Nanobody variants against ribonuclease VapC

The target is VapC, a ribonuclease of the kind found in bacterial toxin-antitoxin systems. Its site here is a mostly helical surface with adjoining loops, where hydrophobic side chains lie beside charged ones.

Target sequence: MKFLLDTNAVIAILKGEPVVLARLRQHEPADFGVPAIVAHELYYGAYKSQRMAANVARVEALQFEVVTFDAEDAQHAGAIRAHLTAAGTPIGPYDALIAGQARARRLVLVTHNMREFERVPGLQVEDWLAGVNES

Starting nanobody sequence: EVQLVESGGGLVQPGGSLRLSCAASGFTFSDYYDHWVRQAPGKGLEWIGRIYNDGNTRYAPSLKSLVTISRDNSKNTLYLQMNSLRAEDTATYYCVRTTYLSFFLFEFHWGQGTTVTVSS

The two are predicted to dock like this:
């Protein structure tokens, strides 16, 4: 596993964003993980949607590993949250968990929310939608 | 192209049981998931559950104790067993196959549906 996907990255895949799909073609399904926290957000979006059955089926169609949140992930997430809060630039609570897991496991976090995650010390971050909104 | 045809719908009394069938035809090169979905009159579509190639099943939490999905690979046929039927289970039932062009590109193929009416 090389990459950890955030919620917006998975949504971009489900929407068929050509730039993201082109990057996916360069890799294998085993290279990607979806945090359990992100999976919960995807199911929440599906179950609250007007097209619940179709959106649940789309989440079920994803062939990425769901990565369980463990004690080492939690230690990193807690440290990140404390550090950024002390710096006066707090991170969202779900984003702290995602960043903690990516850093603990030395995975590259794939996200479009660079403003949030680039503040995290020791986190490798890539934006696979860079330039899509600027053209 | 994959074709899906549901059967086994009809009128059933509350508390009864019913097994729906979905006959699949056409060739599928990739792995696939088979789903059951239903639509009650005047309501939206509700996802019931799915089965994978290895027989692994997942169900909507509200239906998990009431339904069983199975597949007979020799007949290329998907089944939905429904027990303890209630008036609220009255719906058109669809089978759906997810097929893959790549691990991140997939398509849904829908059957025409079969109608179940639960009435005393």
């Amino acid at each position: 596993m090389k990459f950890l996907l955030d919620t917006n990255a998975v949504i971009a895949i489900l929407k068929g964003e050509p730039v993201v799909l082109a990057r996916l073609r360069q890799h294998e399904p085993a290279d990607f993980g979806v945090p359990a926290i992100v999976a919960h957000e995807l199911y929440y979006g599906a179950y609250k949607s007007q097209r619940m059955a179709a959106n649940v089926a789309r989440v079920e169609a994803l062939q990425f590993e769901v990565v369980t949140f463990d004690a080492e992930d939690a230690q990193h997430a807690g440290a990140i949250r404390a550090h950024l809060t002390a710096a006066g630039t707090p991170i969202g609570p779900y984003d702290a968990l995602i960043a903690g897991q990516a850093r603990a496991r030395r995975l590259v976090l794939v996200t479009h929310n660079m403003r949030e995650f680039e503040r995290v010390p020791g986190l490798q971050v890539e934006d696979w939608l860079a330039g899509v909104n600027e053209s | 192209e994959v074709q899906l045809v549901e059967s086994g719908g009809g009128l059933v009394q509350p508390g009864g049981s019913l097994r729906l069938s979905c006959a699949a035809s056409g060739f599928t090169f990739s792995d696939y998931y088979d789903h059951w979905v239903r639509q009650a009159p005047g309501k939206g579509l509700e996802w019931i559950g799915r089965i994978y190639n290895d027989g692994n099943t997942r169900y909507a939490p509200s239906l998990k104790s009431l339904v069983t999905i199975s597949r007979d690979n020799s007949k290329n046929t998907l089944y939905l067993q429904m027990n303890s039927l209630r008036a609220e289970d009255t719906a058109t039932y669809y089978c759906v196959r997810t097929t893959y062009l790549s691990f991140f590109l997939f398509e849904f193929h829908w059957g025409q549906g079969t109608t179940v009416t639960v009435s005393s």

None of these binders has been made or assayed, so all structures and outcomes are predictions. Numbering runs sequentially along each chain, without an antibody scheme.

In the starting model, the binder's His35 (CDR1), Trp47 (framework), Arg50 and Arg58 (both CDR2) meet the target's helical stretch from Ala53 to Glu60. The CDR3 loop adds Tyr100, Phe103, Phe104, Leu105, Phe106 and Phe108 to the interface. Each variant is built on the best design so far, called the parent, and its changes carry forward only if it scores above that parent.

What happens with isoleucine in place of the binder's Arg58, in CDR2?

Result: The variant is predicted to bind far worse. The arginine lies against target Glu60, forms a salt bridge with it and hydrogen-bonds to target Tyr43. Isoleucine can make neither polar interaction, a likely reason for the loss, though the variant cannot be placed reliably on the target.

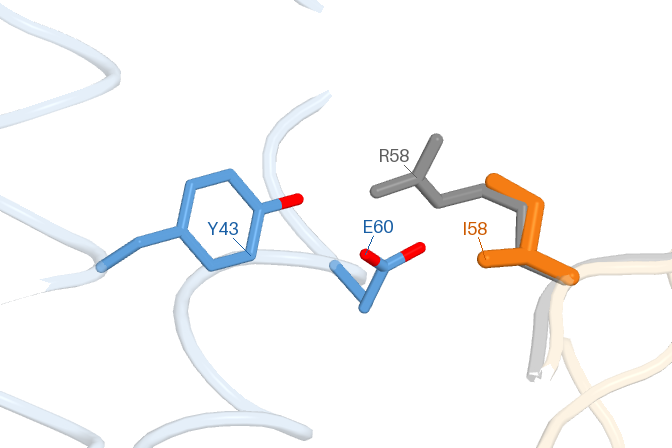
Isoleucine in place of binder Arg58, laid onto the parent's pose, with the old side chain gray, the new one orange and target Tyr43 and Glu60 blue. In every panel, a dashed line is a polar contact in that particular model; the text counts only contacts that most of the models share.

How does the binder fare with glutamine in place of Arg58 and aspartate in place of Tyr100, in CDR3?

Result: The pair scores far below the parent, and its binding geometry is uncertain. Tyr100 had hydrogen-bonded to the backbone of target Ala61 and rested against Ala61 and Gln63. Aspartate is probably too short to do the same, and glutamine lacks the charge to pair with target Glu60. Either change could be responsible.

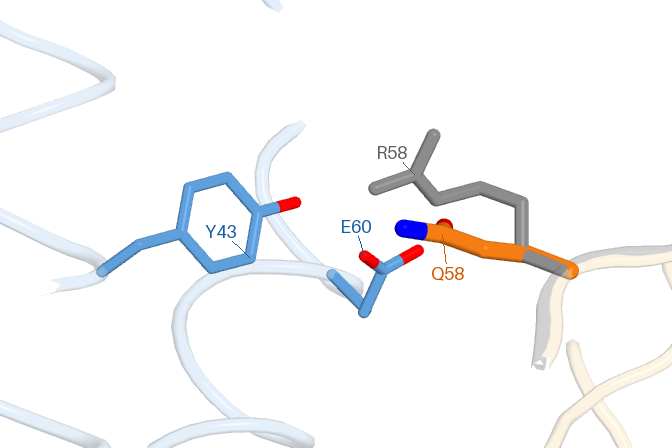
Glutamine in place of binder Arg58, laid onto the parent's pose beside target Tyr43 and Glu60.

What about methionine in place of Phe103 and threonine in place of Leu105, both in CDR3?

Result: This is a far poorer predicted binder, with no dependable model of the complex. In the parent, Phe103 sits among target Leu24, Glu28, Pro29, Phe32 and Phe64, while Leu105 touches target Leu21. A flexible chain and a small polar group may cover this largely hydrophobic surface less well, but their effects cannot be separated.

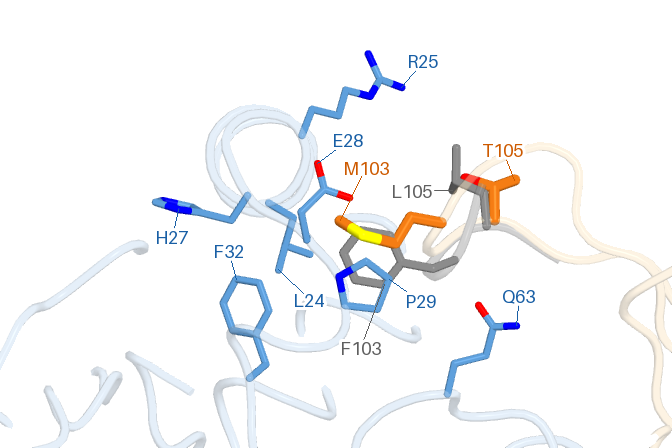
Methionine in place of Phe103 and threonine in place of Leu105, with target Leu24, Glu28, Pro29 and Phe32.

What follows from serine in place of Asp31, in CDR1, with tyrosine in place of Phe103?

Result: The variant is predicted to bind better and becomes the parent. Tyr103 keeps most of the old ring's neighbors, trades target Phe32 for His27 and adds a hydrogen bond to the backbone of target Leu24. Binder position 31 makes no lasting contact before or after. The new bond is a plausible explanation, although neither change is tested alone.

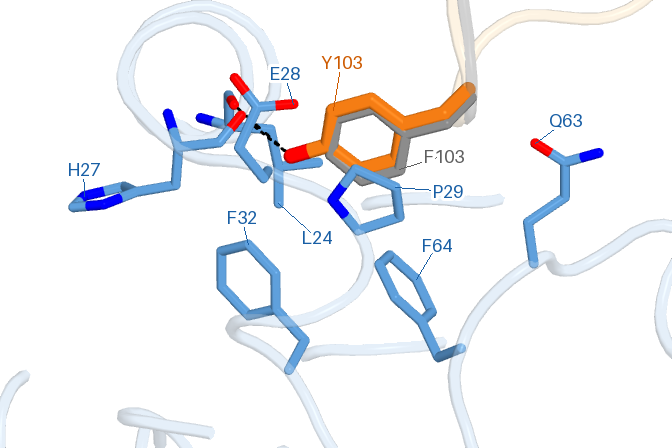
Tyrosine in place of Phe103, with target Leu24, His27, Pro29 and Phe64.

How does lysine in place of Tyr52, in CDR2, compare?

Result: It scores above the parent and is carried forward. The tyrosine only grazes target Gln63, and the lysine has no consistent partner. Elsewhere, binder Phe108 gains contact with target Ala61, but the contacts do not clearly explain the improvement.

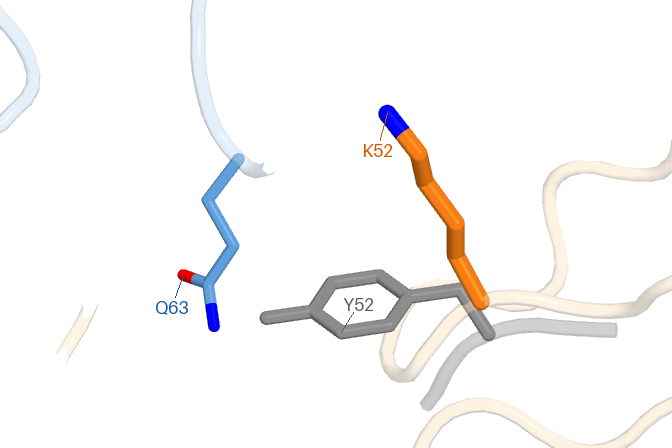
Lysine in place of Tyr52, with target Gln63.

What does leucine in place of the binder's Arg58 do?

Result: The change is predicted to be severely damaging and leaves no trustworthy pose. Like isoleucine, leucine offers neither a charge for target Glu60 nor a hydrogen bond for target Tyr43. Hydrophobic bulk appears to be no substitute for those polar links.

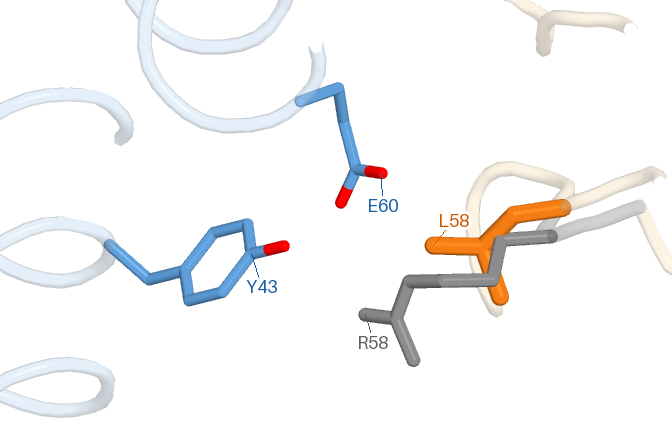
Leucine in place of binder Arg58, with target Tyr43 and Glu60.

What is the effect of arginine in place of Tyr100?

Result: The variant is predicted to bind far worse. The parent's tyrosine bonds to the backbone of target Ala61 and lies against Gln63, whereas the arginine's contacts cannot be assigned with confidence. Arginine can also donate hydrogen bonds, so the ring's shape may matter, or a positive charge may be unwelcome here.

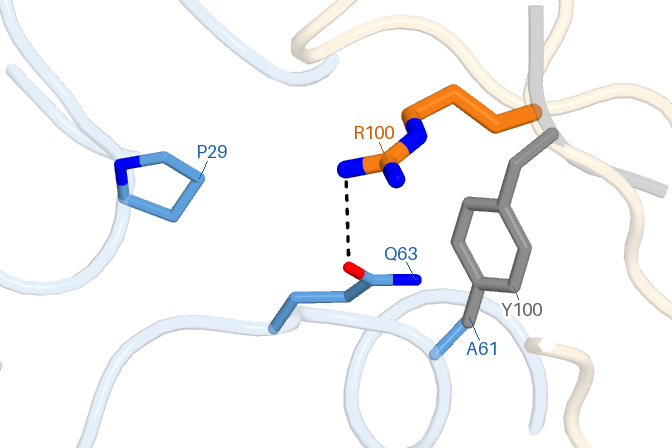
Arginine in place of Tyr100, with target Pro29, Ala61 and Gln63.

How does the design respond to asparagine in place of His35, in CDR1?

Result: The change is predicted to be tolerated, scoring about level with the parent, which stays. Histidine rests on target Ala57, while the smaller asparagine hardly reaches it, and binder Phe108 loses its contact with target Ala61. Both contacts seem to contribute little.

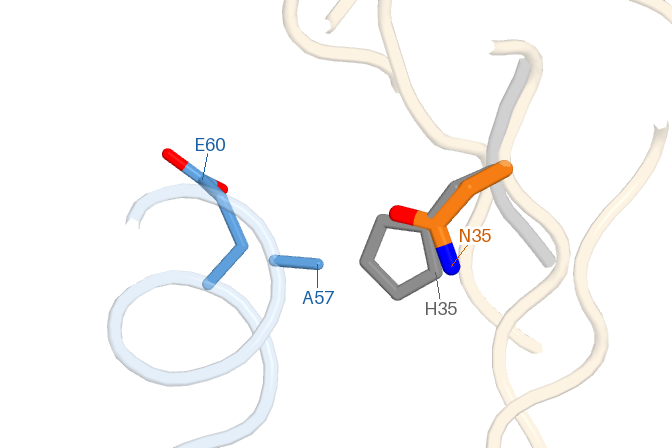
Asparagine in place of His35, with target Ala57 and Glu60.

What happens with leucine in place of Tyr33, also in CDR1?

Result: This is computed to be favorable, and the variant becomes the parent. The tyrosine lies against target Ala61, whereas leucine only brushes Glu60 and Ala61. Lighter contact does not itself explain a gain, though a smaller side chain might let its neighbors settle more comfortably.

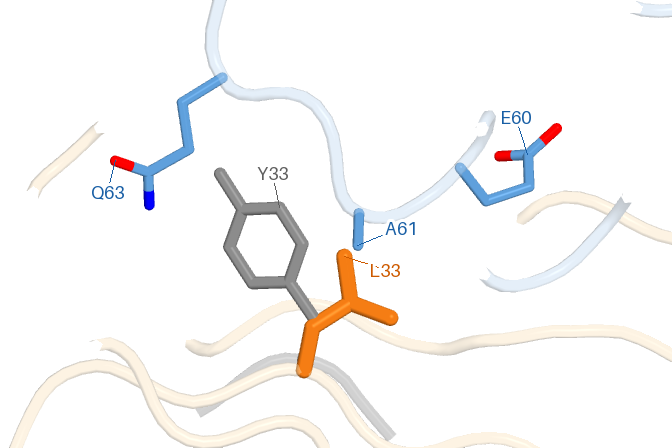
Leucine in place of Tyr33, with target Glu60, Ala61 and Gln63.

What about proline in place of Phe106, in CDR3?

Result: The variant scores below the parent. Phenylalanine spans the target's Leu14, Arg58 and Ala61, and proline keeps only Ala61. Binder Tyr103 also loses its packing against target Leu24 and its hydrogen bonds, which in this parent reach the backbones of both Leu24 and His27. Binder Phe104 picks up target Pro29 and Phe64, suggesting that proline reshapes the loop as well as shrinking the contact.

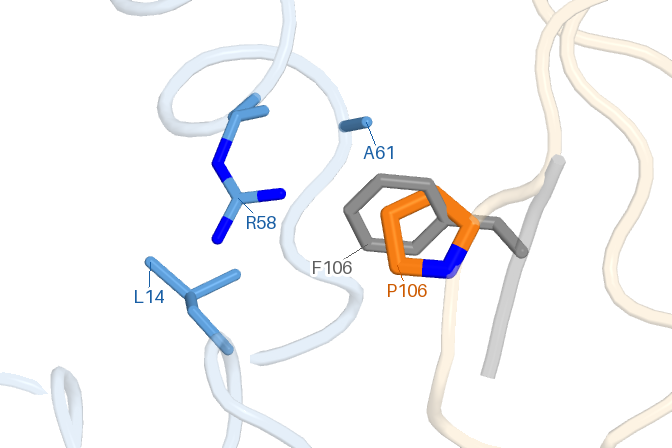
Proline in place of Phe106, with target Leu14, Arg58 and Ala61.

How does tryptophan in place of Tyr103 fare?

Result: Predicted binding is about unchanged, so the parent keeps its tyrosine. Tryptophan still covers target Leu24, Glu28, Pro29, Phe32 and Phe64. It gives up the His27 contact and the tyrosine's hydrogen bonds, while its own backbone bonds to target Gln63. The tyrosine's bonds thus appear replaceable when a large ring fills this patch.

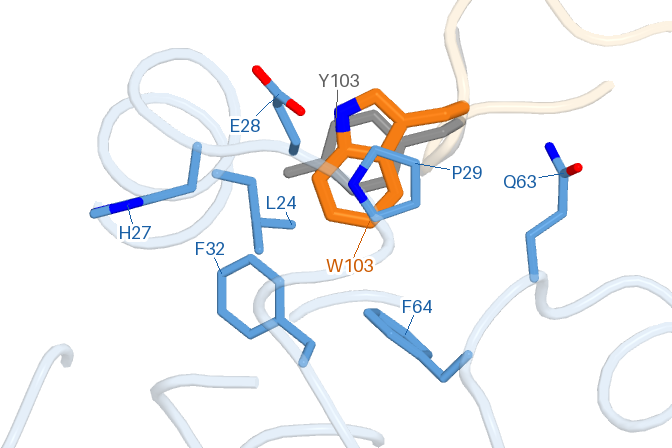
Tryptophan in place of Tyr103, with target Leu24, Pro29, Phe32, Gln63 and Phe64.

What does valine in place of Tyr103 do?

Result: It gives a poorer predicted binder. Valine also bonds through its backbone to target Gln63, but of the tyrosine's partners it retains only Pro29. Binder Phe104 leaves target Leu21 and Arg25 for Pro29, Phe32 and Phe64. The neighboring ring seems to fill the vacancy at the expense of its own contacts.

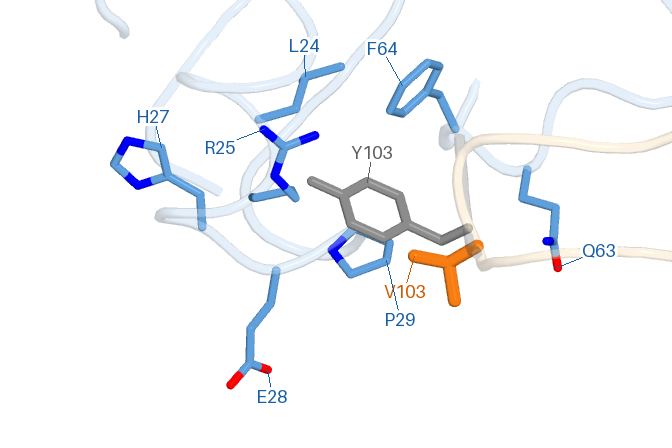
Valine in place of Tyr103, with target Leu24, Pro29, Gln63 and Phe64.

What follows from serine in place of Thr98 and threonine in place of Tyr103, both in CDR3?

Result: Together they are computed to be strongly unfavorable. Binder position 98 only skims target Ala61 with either side chain. Thr103 holds just target Pro29, and Phe104 shifts as it does in the valine variant. Losing the ring probably matters, and a polar group may suit the patch poorly, but a cost from Ser98 cannot be excluded.

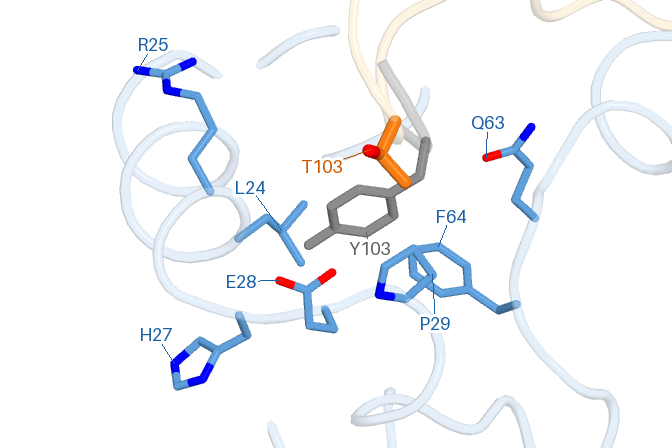
Threonine in place of Tyr103, with target Leu24, His27, Pro29 and Phe64.

How does tryptophan in place of Tyr103 combine with valine in place of Phe106?

Result: The combination is predicted to bind worse. Tryptophan again covers most of the tyrosine's patch, but valine loses the target's Leu14 and Arg58 and scarcely meets Ala61. Binder Leu33 gains contact with Ala61, while binder Arg58 loses its hydrogen bond to target Tyr43. Since tryptophan alone is tolerated, the short valine is the likelier cause.

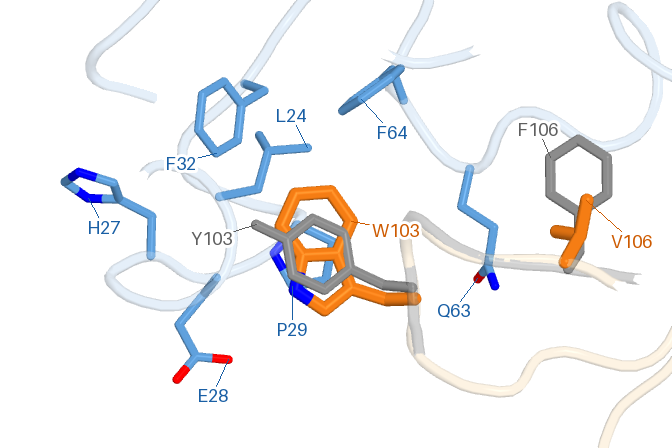
The variant with tryptophan in place of Tyr103 and valine in place of Phe106, with target Leu24, Pro29, Phe32 and Phe64.

What happens with serine in place of Phe104 and leucine in place of Phe106, both in CDR3?

Result: The variant scores far below the parent. Phe104 had covered target Leu21, Leu24 and Arg25, whereas serine finds no stable contact, and Leu106 keeps only the target's Arg58. Binder Leu101 now meets target Ile13 and Leu14 and bonds backbone to backbone with Ala61. Meanwhile, Tyr100 loses its bond to target Ala61, and Tyr103 loses its bond to Leu24 and its contact with Phe32. Removing both rings appears to rearrange the loop, with each change's share unknown.

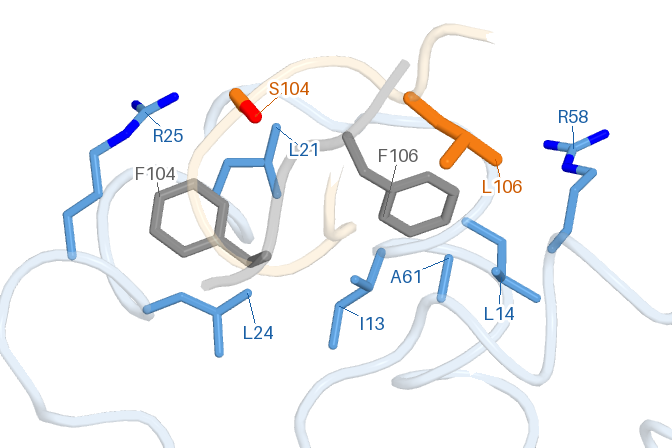
Serine in place of Phe104 and leucine in place of Phe106, with target Leu14, Leu21, Leu24, Arg25 and Arg58.

What is the effect of arginine in place of Phe108, in CDR3?

Result: The change is predicted to be highly damaging. The phenylalanine lies against the target's Ala57 and Arg58, while the new arginine makes only glancing contact with the target's Ala54 and Arg58. Binder Tyr103 also stops packing against target His27. Lost ring contact and repulsion between the two arginines could both contribute.

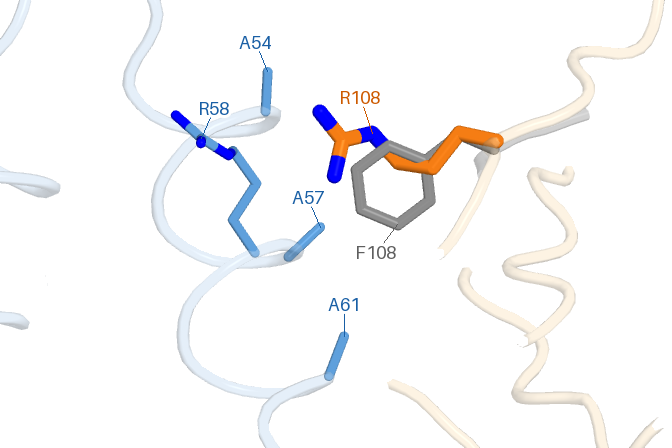
Arginine in place of Phe108, with target Ala54, Ala57, Arg58 and Ala61.

The best design overall has serine in place of Asp31, leucine in place of Tyr33, lysine in place of Tyr52 and tyrosine in place of Phe103. It is predicted to bind far better than the start, and its interface is modelled with confidence.

Final nanobody sequence: EVQLVESGGGLVQPGGSLRLSCAASGFTFSSYLDHWVRQAPGKGLEWIGRIKNDGNTRYAPSLKSLVTISRDNSKNTLYLQMNSLRAEDTATYYCVRTTYLSYFLFEFHWGQGTTVTVSS

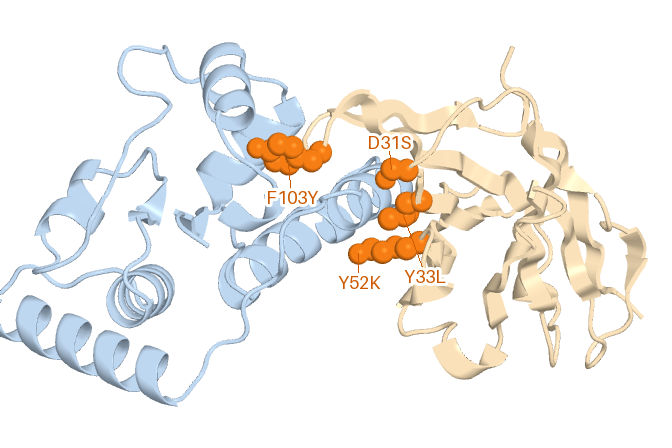
The final complex, with the target pale blue, the binder pale orange and the side chains that differ from the start as orange spheres.

Against VapC, the predictions favor a charged anchor in CDR2 together with an aromatic CDR3. Binder Arg50 and Arg58 pair with target Glu60, and the latter also bonds to target Tyr43. Beside them, binder Trp47 lies along target Ala53, Val56, Ala57 and Glu60, although neither it nor Arg50 is varied here.

In CDR3, the predictions favor tyrosine at 100 to reach the backbone of target Ala61, and tyrosine or tryptophan at 103 to cover the patch around target Leu24, Pro29 and Phe64. They favor phenylalanine at 106 and 108, against the target's Arg58 and its nonpolar neighbors. Phe104, over target Leu21 and Leu24, also looks worth keeping, though it is changed only in a pair. Toward the edges, binder Leu33 and Lys52 are predicted to be advantageous despite little direct contact, and position 35 accepts histidine or asparagine. The changes to avoid are aliphatic replacements for binder Arg58, arginine at 100 or 108, and small side chains in place of the rings at 103 and 106.